# Side-chain replacements in a minibinder for Rpo6

Our target was the DNA-directed RNA polymerase subunit Rpo6, from Nitrososphaerota.

The target sequence was: MNKEENKEEFKIEVGPSKLTRFERAKIIGSRSLQISLGAPAFIKIPKDINDPIHVAIKELAAGSVPLSIRRAYPNGKSQNIPIEKLL

The starting minibinder, 67 residues long, was: MKITFEDDTITVENYLEFSEEDRDIADRFVAKVFRENIKNPKLKLILAGGGGTFTYEDLDFLVWENQ

Co-folded model of the target and the binder:
């Protein structure tokens, strides 16, 4: 277990500390669509990968997806969370 | 844990409040229902209580990833 004492702490106040399986799937789908429509990738694309879905998977694994998700409990408590904080 | 399937919609109540073990159980159940309904493009998932709404296309990727 690695602990980083000098990092600015971002607290996850709504939901679990990691992406849910369903959130992950939607992020990959959305990012792959952006890439298929011409958006630049934020990773170096391996030579053997030529489809937007695998590029999006690699971006997510590298923490380079430039997206946030919004979670909101029914009581109105909500939080916009950069995806990198849920990895 | 309460999961219902009505009107082409899978609804999971209070998903964000589940333990990791209960989320894994729920995730597998949703995948099973989706697989049994793979030819229904109207299928969708609602994770009630703030977990999100997911289309057939979102769920299709889950099945693909798990194979």
């Amino acid at each position: 277990m690695n602990k980083e004492e000098n990092k600015e702490e971002f607290k996850i106040e709504v939901g679990p500390s990691k992406l849910t399986r369903f959130e992950r799937a939607k992020i990959i789908g959305s990012r792959s669509l952006q890439i298929s429509l011409g958006a630049p990738a934020f990773i170096k694309i391996p030579k053997d990968i030529n489809d937007p879905i695998h590029v999006a998977i690699k971006e997510l694994a590298a923490g380079s997806v430039p997206l946030s998700i919004r979670r909101a409990y029914p009581n109105g408590k909500s939080q916009n969370i950069p995806i990198e904080k849920l990895l | 844990m309460k999961i219902t399937f009505e009107d082409d919609t899978i609804t999971v109540e209070n998903y964000l409040e589940f333990s990791e073990e209960d989320r894994d159980i729920a995730d597998r159940f949703v995948a099973k229902v989706f697989r049994e309904n793979i030819k229904n493009p109207k299928l969708k998932l609602i994770l009630a209580g703030g977990g999100g709404t997911f289309t057939y296309e979102d769920l299709d990727f889950l099945v693909w990833e798990n194979q």

Every structure and every shift in binding here came from computation, not from measurement.

## Phe54→Lys

We began with Phe54→Lys, in the binder's fourth strand, where the phenylalanine lay against the target's Phe22, Glu23 and Lys26. In the prediction, this replacement appeared to impair binding.

The model could not place the variant on the target with confidence, so we had no new contacts to inspect. Plausibly, it was costly to remove a broad nonpolar ring and put a positive charge beside the target's Lys26. The starting design remained the parent sequence, the one on which further replacements were made.

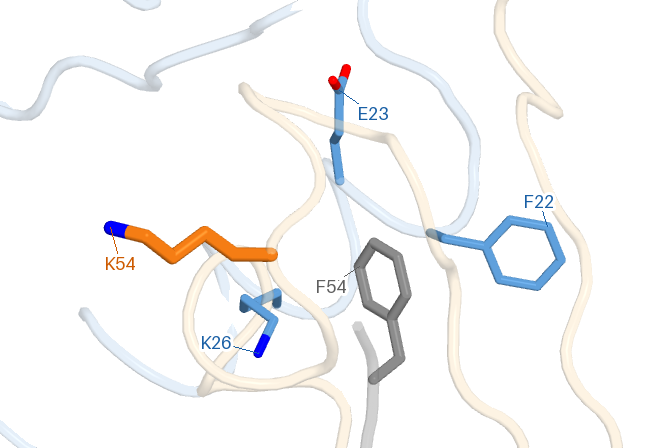
Phe54→Lys laid onto the parent's pose, with the old side chain in gray, the new one in orange, and the target's Phe22, Glu23 and Lys26 in blue. Dashes in these pictures mark polar contacts in a single prediction; some don't hold up in repeat predictions, and the text doesn't count them.

## Asp27→Leu and Leu47→Pro

This design paired Asp27→Leu, in the binder's first helix, with Leu47→Pro, in its third strand. Both original residues touched the target's Phe22, and the aspartate also met its Arg21. By the model's reckoning, the variant was a weaker binder than the parent sequence.

No dependable complex emerged. Proline lacks the backbone hydrogen used in strand pairing, and leucine removed a negative charge near an arginine, so either could have been responsible. Neither was kept.

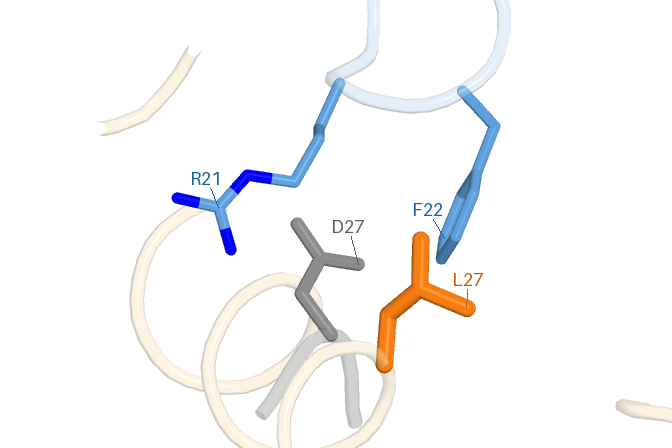
Asp27→Leu overlaid on the parent's pose, beside target residues Arg21 and Phe22.

## Leu16→Arg

Leu16→Arg altered a binder loop whose leucine rested on the target's Gly15 and Tyr73. The arginine form was predicted to grip the target less tightly.

Its placement was uncertain, but a glycine backbone and a tyrosine ring offer no negative charge to an arginine, and that patch probably suited a compact nonpolar group better. Leucine stayed.

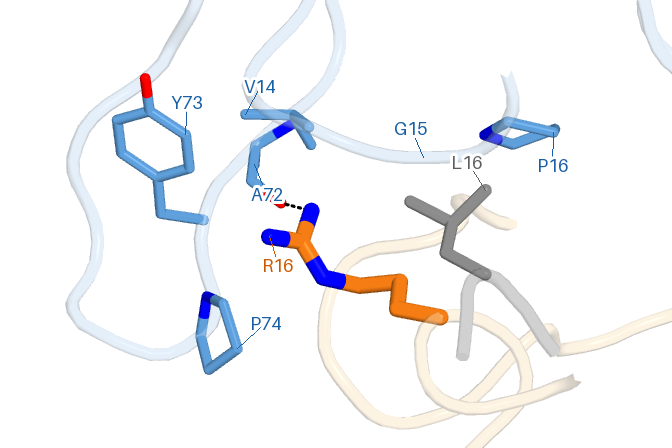
Leu16→Arg among target residues including Gly15, Pro16, Tyr73 and Pro74.

## Asp58→Tyr and Phe61→Tyr

In the binder's second helix, Asp58→Tyr came together with Phe61→Tyr. The aspartate had leaned on the target's Lys26 and formed a salt bridge with it, while the phenylalanine had covered the target's Ala25, Ile28, Ile53 and Ile57. Against the target, the pair made for a worse predicted binder.

The modelled arrangement was too doubtful to read. Tyrosine could not supply the aspartate's charge, and at binder position 61 it may have pushed a hydroxyl into a greasy patch. We could not separate these possibilities, and the parent sequence stood.

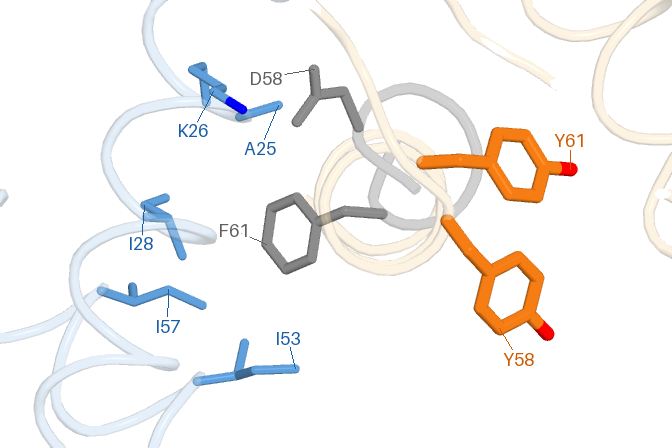
Phe61→Tyr and Asp58→Tyr with the target's Ala25, Lys26, Ile28, Ile53 and Ile57.

## Asp27→Glu and Gly49→Ile

Next came Asp27→Glu with Gly49→Ile. The binder's aspartate sat against the target's Arg21 and Phe22, whereas the glycine, in a loop, only grazed the target's Ala72, Tyr73 and Pro74. As far as computed binding went, the combination was detrimental, and it was dropped.

The variant found no convincing position on the target. Glutamate preserved the charge but may have been too long; alternatively, the loop may have needed glycine's small size and backbone freedom.

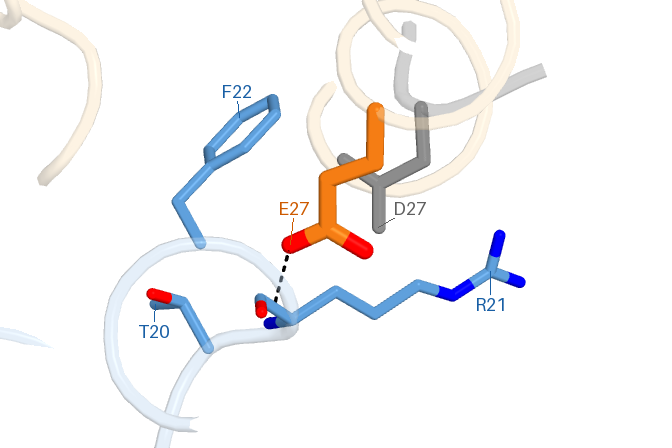
Asp27→Glu near the target's Thr20, Arg21 and Phe22.

## Leu16→Arg and Phe54→Val

Here Leu16→Arg was combined with Phe54→Val, changing both the leucine on the target's Gly15 and Tyr73 and the ring on its Phe22, Glu23 and Lys26. Introduced into the binder, these replacements gave a predicted affinity that was compromised.

Again there were no trustworthy contacts. Because the arginine had been unfavorable alone, this design told us little about valine, and neither went forward.

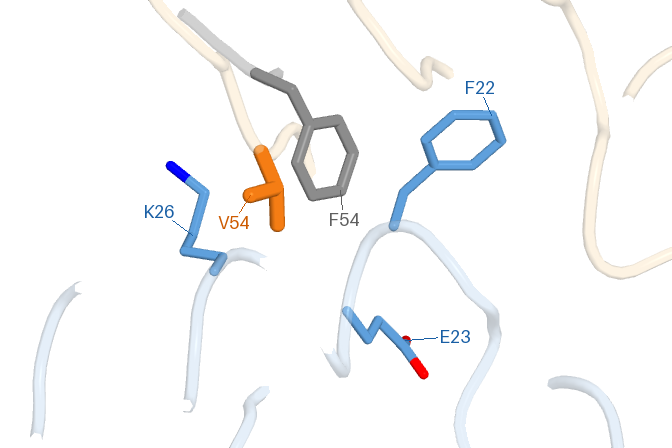
Phe54→Val superimposed on the parent's pose, with target residues Phe22, Glu23 and Lys26.

## Tyr15→His

Tyr15→His exchanged one ring for another in a binder loop, where the tyrosine contacted the target's Thr20 and Phe22. In the model, it appeared to have essentially no effect on binding.

Histidine touched the same residues, and the binder's neighboring Leu16 picked up a contact with the target's Arg71. A smaller, more polar ring seemed able to do this job, but with no clear advantage, the parent sequence kept tyrosine.

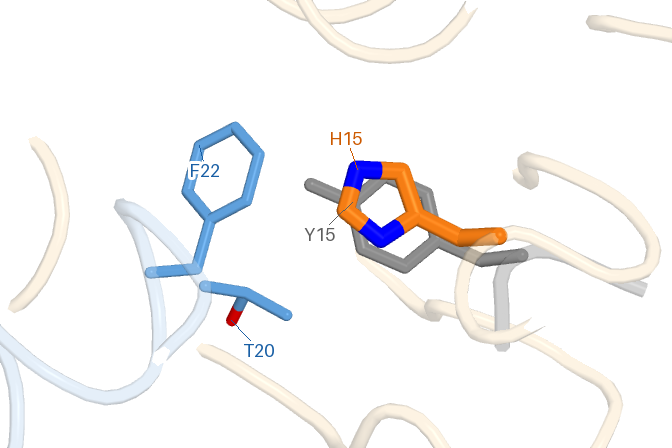
Tyr15→His beside the target's Thr20 and Phe22.

## Phe54→Pro

Phe54→Pro took us back to the binder strand facing the target's Phe22, Glu23 and Lys26. The model judged this variant a weaker binder than the parent sequence.

It gave no reliable picture of the complex. Proline removed the aromatic surface and probably disturbed the strand as well, so phenylalanine remained.

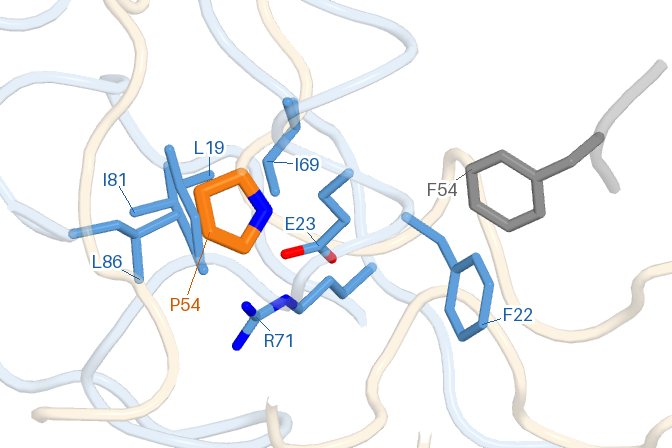
Phe54→Pro laid onto the parent's pose, with target residues including Leu19, Phe22, Glu23 and Arg71.

## Val30→Gly

Val30→Gly removed a side chain from the binder's first helix that had nestled against the target's Phe22. The glycine form was expected to hold the target less tightly, and it was set aside.

How it would sit was unresolved. Glycine likely left a gap beside the target's ring, and its flexibility may also have loosened the helix.

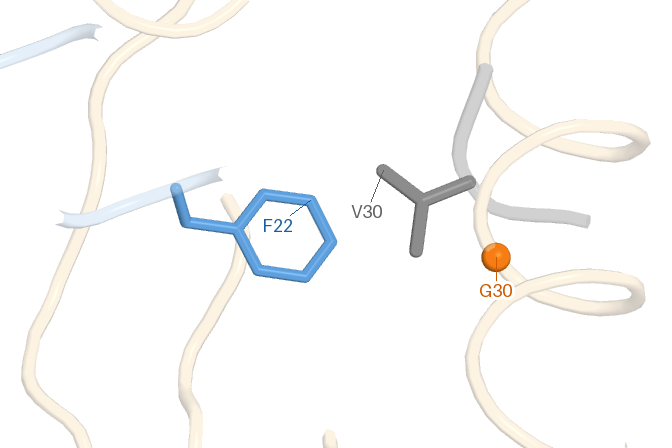
Val30→Gly next to the target's Phe22.

## Phe54→Tyr

Phe54→Tyr added a hydroxyl to the binder ring that met the target's Phe22, Glu23 and Lys26. Against the target, this made for a roughly unchanged binder in the prediction.

Tyrosine still reached the target's Phe22 and Lys26, though no longer its Glu23. Set beside lysine and proline, this suggested that the aromatic ring was the important feature. The parent sequence did not change.

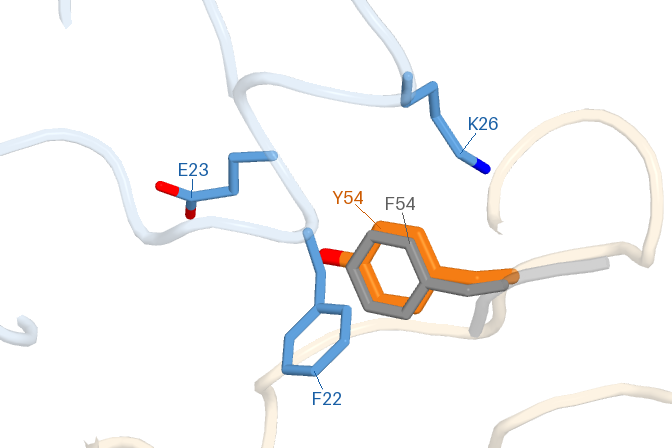
Phe54→Tyr with the target's Phe22, Glu23 and Lys26.

## Phe61→Ile

Phe61→Ile replaced the ring in the binder's second helix that spanned the target's Ala25, Ile28, Ile53 and Ile57. As far as predicted binding went, the replacement was beneficial.

On the target, isoleucine kept Ala25 and Ile28, reached Gly29, and let go of Ile53 and Ile57. Alanine and glycine leave a shallow spot on a helix, and a compact branched side chain may have fitted it better than a large ring. This design became the parent sequence.

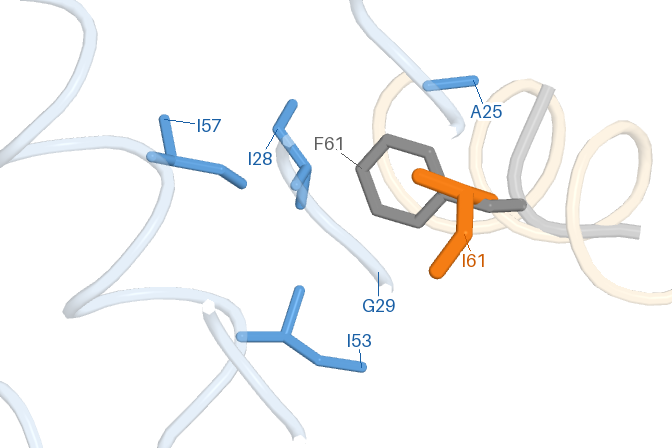
Phe61→Ile with target residues Ala25, Ile28, Gly29, Ile53 and Ile57.

## Leu62→Phe

One residue along the binder, Leu62→Phe replaced a leucine that now touched the target's Arg21, Phe22 and Ala25. Once introduced, it gave a computed affinity that was greatly improved.

The ring lay against the target's Arg21 and Phe22, without reaching Ala25. Farther along the helix, the binder's Glu65 settled against the target's Arg24, and the binder's Asn66 regained a hydrogen bond to the target's Arg21 seen in the starting design. An aromatic ring pairs well with both arginine and phenylalanine, and here it may also have seated the helix better. The parent sequence now carried Ile61 and Phe62.

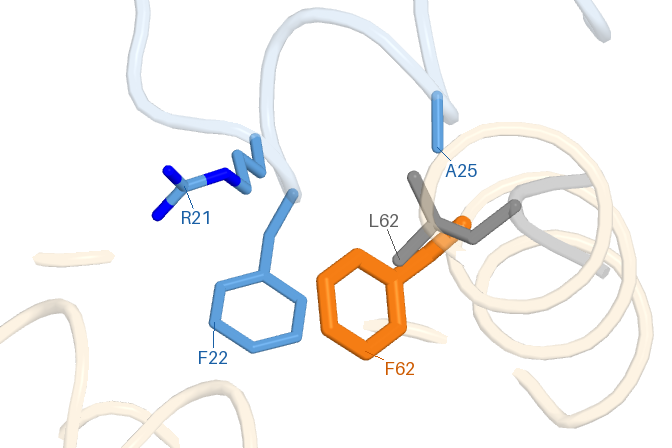
Leu62→Phe with the target's Arg21, Phe22 and Ala25.

## Phe54→Tyr alongside Ile61 and Phe62

Phe54→Tyr was then made in this parent sequence, whose Phe54 still contacted the target's Phe22, Glu23 and Lys26. This time it appeared to impair modelled binding, and it was not retained.

As before, tyrosine kept the target's Phe22 and Lys26 and lost Glu23. The contacts therefore did not explain why the same replacement fared differently in the two backgrounds.

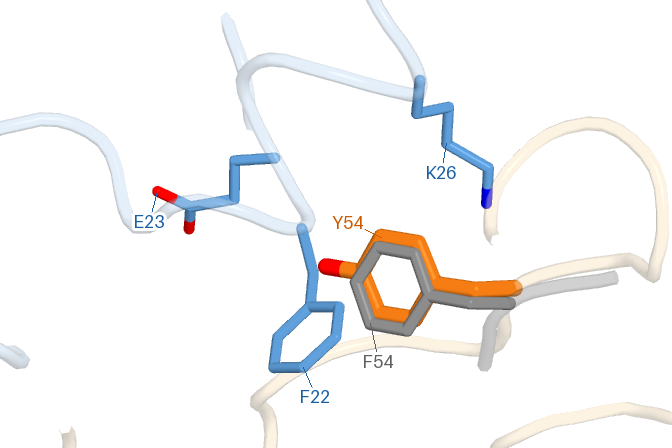
Phe54→Tyr beside target residues Phe22, Glu23 and Lys26.

## Phe54→Pro and Asp58→Asn

Phe54→Pro and Asp58→Asn both changed binder residues lying against the target's Lys26. The ring also touched the target's Phe22 and Glu23, and the aspartate supplied the salt bridge to the lysine. By the model's reckoning, this variant was a far weaker binder than the parent sequence.

No credible binding arrangement was found. Proline had already been unfavorable alone in the starting design, and neutralizing the aspartate may have added to the damage, although its share was unknown. Both were discarded.

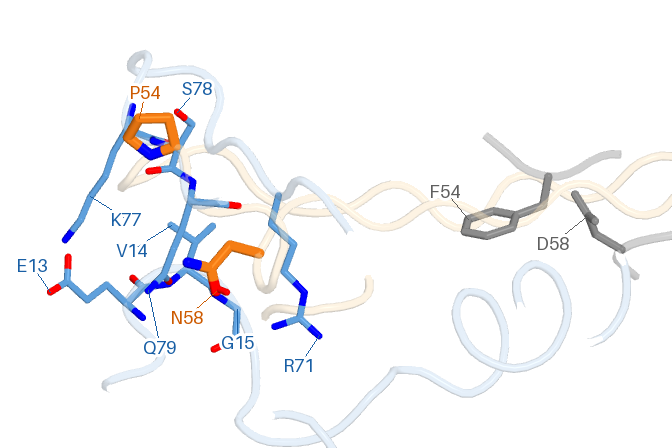
Phe54→Pro and Asp58→Asn overlaid on the parent's pose, with target residues including Val14, Gly15 and Arg71.

## Phe54→Tyr and Glu65→Leu

This design joined Phe54→Tyr, facing the target's Phe22, Glu23 and Lys26, to Glu65→Leu, where the binder's glutamate lay along the target's Arg24 in a salt bridge. This form was predicted to grip the target much less tightly, and the parent sequence stood.

Its contacts could not be assigned reliably. Since tyrosine alone had cost less in the same parent, the further drop pointed to Glu65→Leu, probably through the lost charge pair.

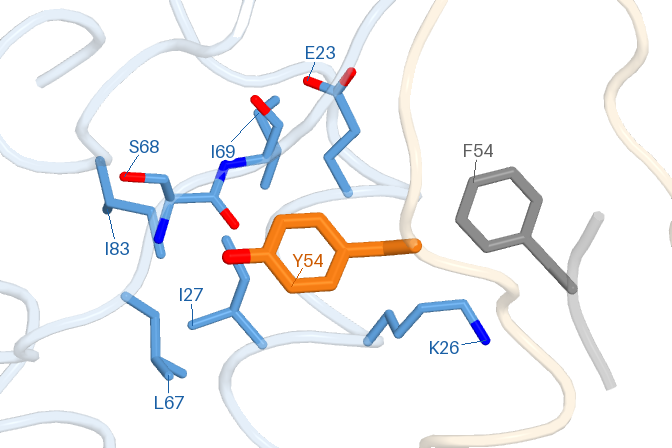
Phe54→Tyr superimposed on the parent's pose, with target residues including Glu23, Lys26 and Ile27.

## Glu17→Leu and Phe54→Tyr

Glu17→Leu changed a binder loop residue that only brushed the target's Tyr73, and it came with Phe54→Tyr, at the ring on the target's Phe22, Glu23 and Lys26. Against the target, the pair made for a better predicted binder.

Leucine now rested on the target's Tyr73 and Pro74. Tyrosine again touched the target's Phe22 and Lys26, while the binder's Leu47 lost contact with that Phe22. Because tyrosine alone had been unfavorable in this parent, the gain most likely came from Leu17 offering a nonpolar surface to the tyrosine and proline rings, though Leu17 was never tried by itself. Both replacements were carried forward.

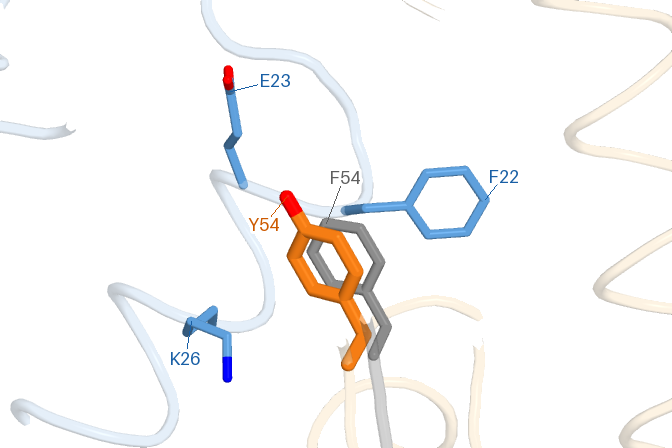
Phe54→Tyr shown with the target's Phe22, Glu23 and Lys26.

## Glu17→Leu, Phe54→Tyr, Phe61→Ile and Leu62→Phe together

That design was the best overall, with a confidently modelled interface and predicted binding far better than the start's.

Its sequence was: MKITFEDDTITVENYLLFSEEDRDIADRFVAKVFRENIKNPKLKLILAGGGGTYTYEDLDIFVWENQ

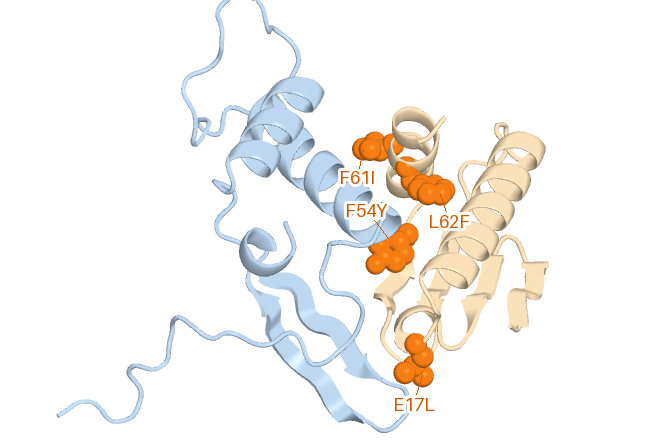
The whole complex, with the target in pale blue, the binder in pale orange, and the binder's replaced side chains, Leu17, Tyr54, Ile61 and Phe62, as orange spheres.

So what did this target want? Above all, the predictions favored a largely nonpolar enclosure for its Phe22, which in the end included the binder's Tyr15, Val30, Leu45, Tyr54, Leu59 and Phe62. They preferred phenylalanine to leucine at binder position 62 and an aromatic ring at 54, where tyrosine showed no advantage of its own, and they accepted tyrosine or histidine at 15. Around that core, they favored a compact isoleucine at 61, against the target's Ala25 and Ile28, and leucines at 16 and 17, around the target's Tyr73.

The favored design also met the target's positive charges with acids: binder Asp24 and Asp27 with target Arg21, binder Asp58 with target Lys26, and binder Glu65 with target Arg24. The case for Glu65 was the clearest, though none of these acids was replaced alone.

In the binder, the predictions argued against lysine or proline at 54, glycine at 30, arginine at 16 and, more tentatively, removing the acids that faced the target's arginines and lysine.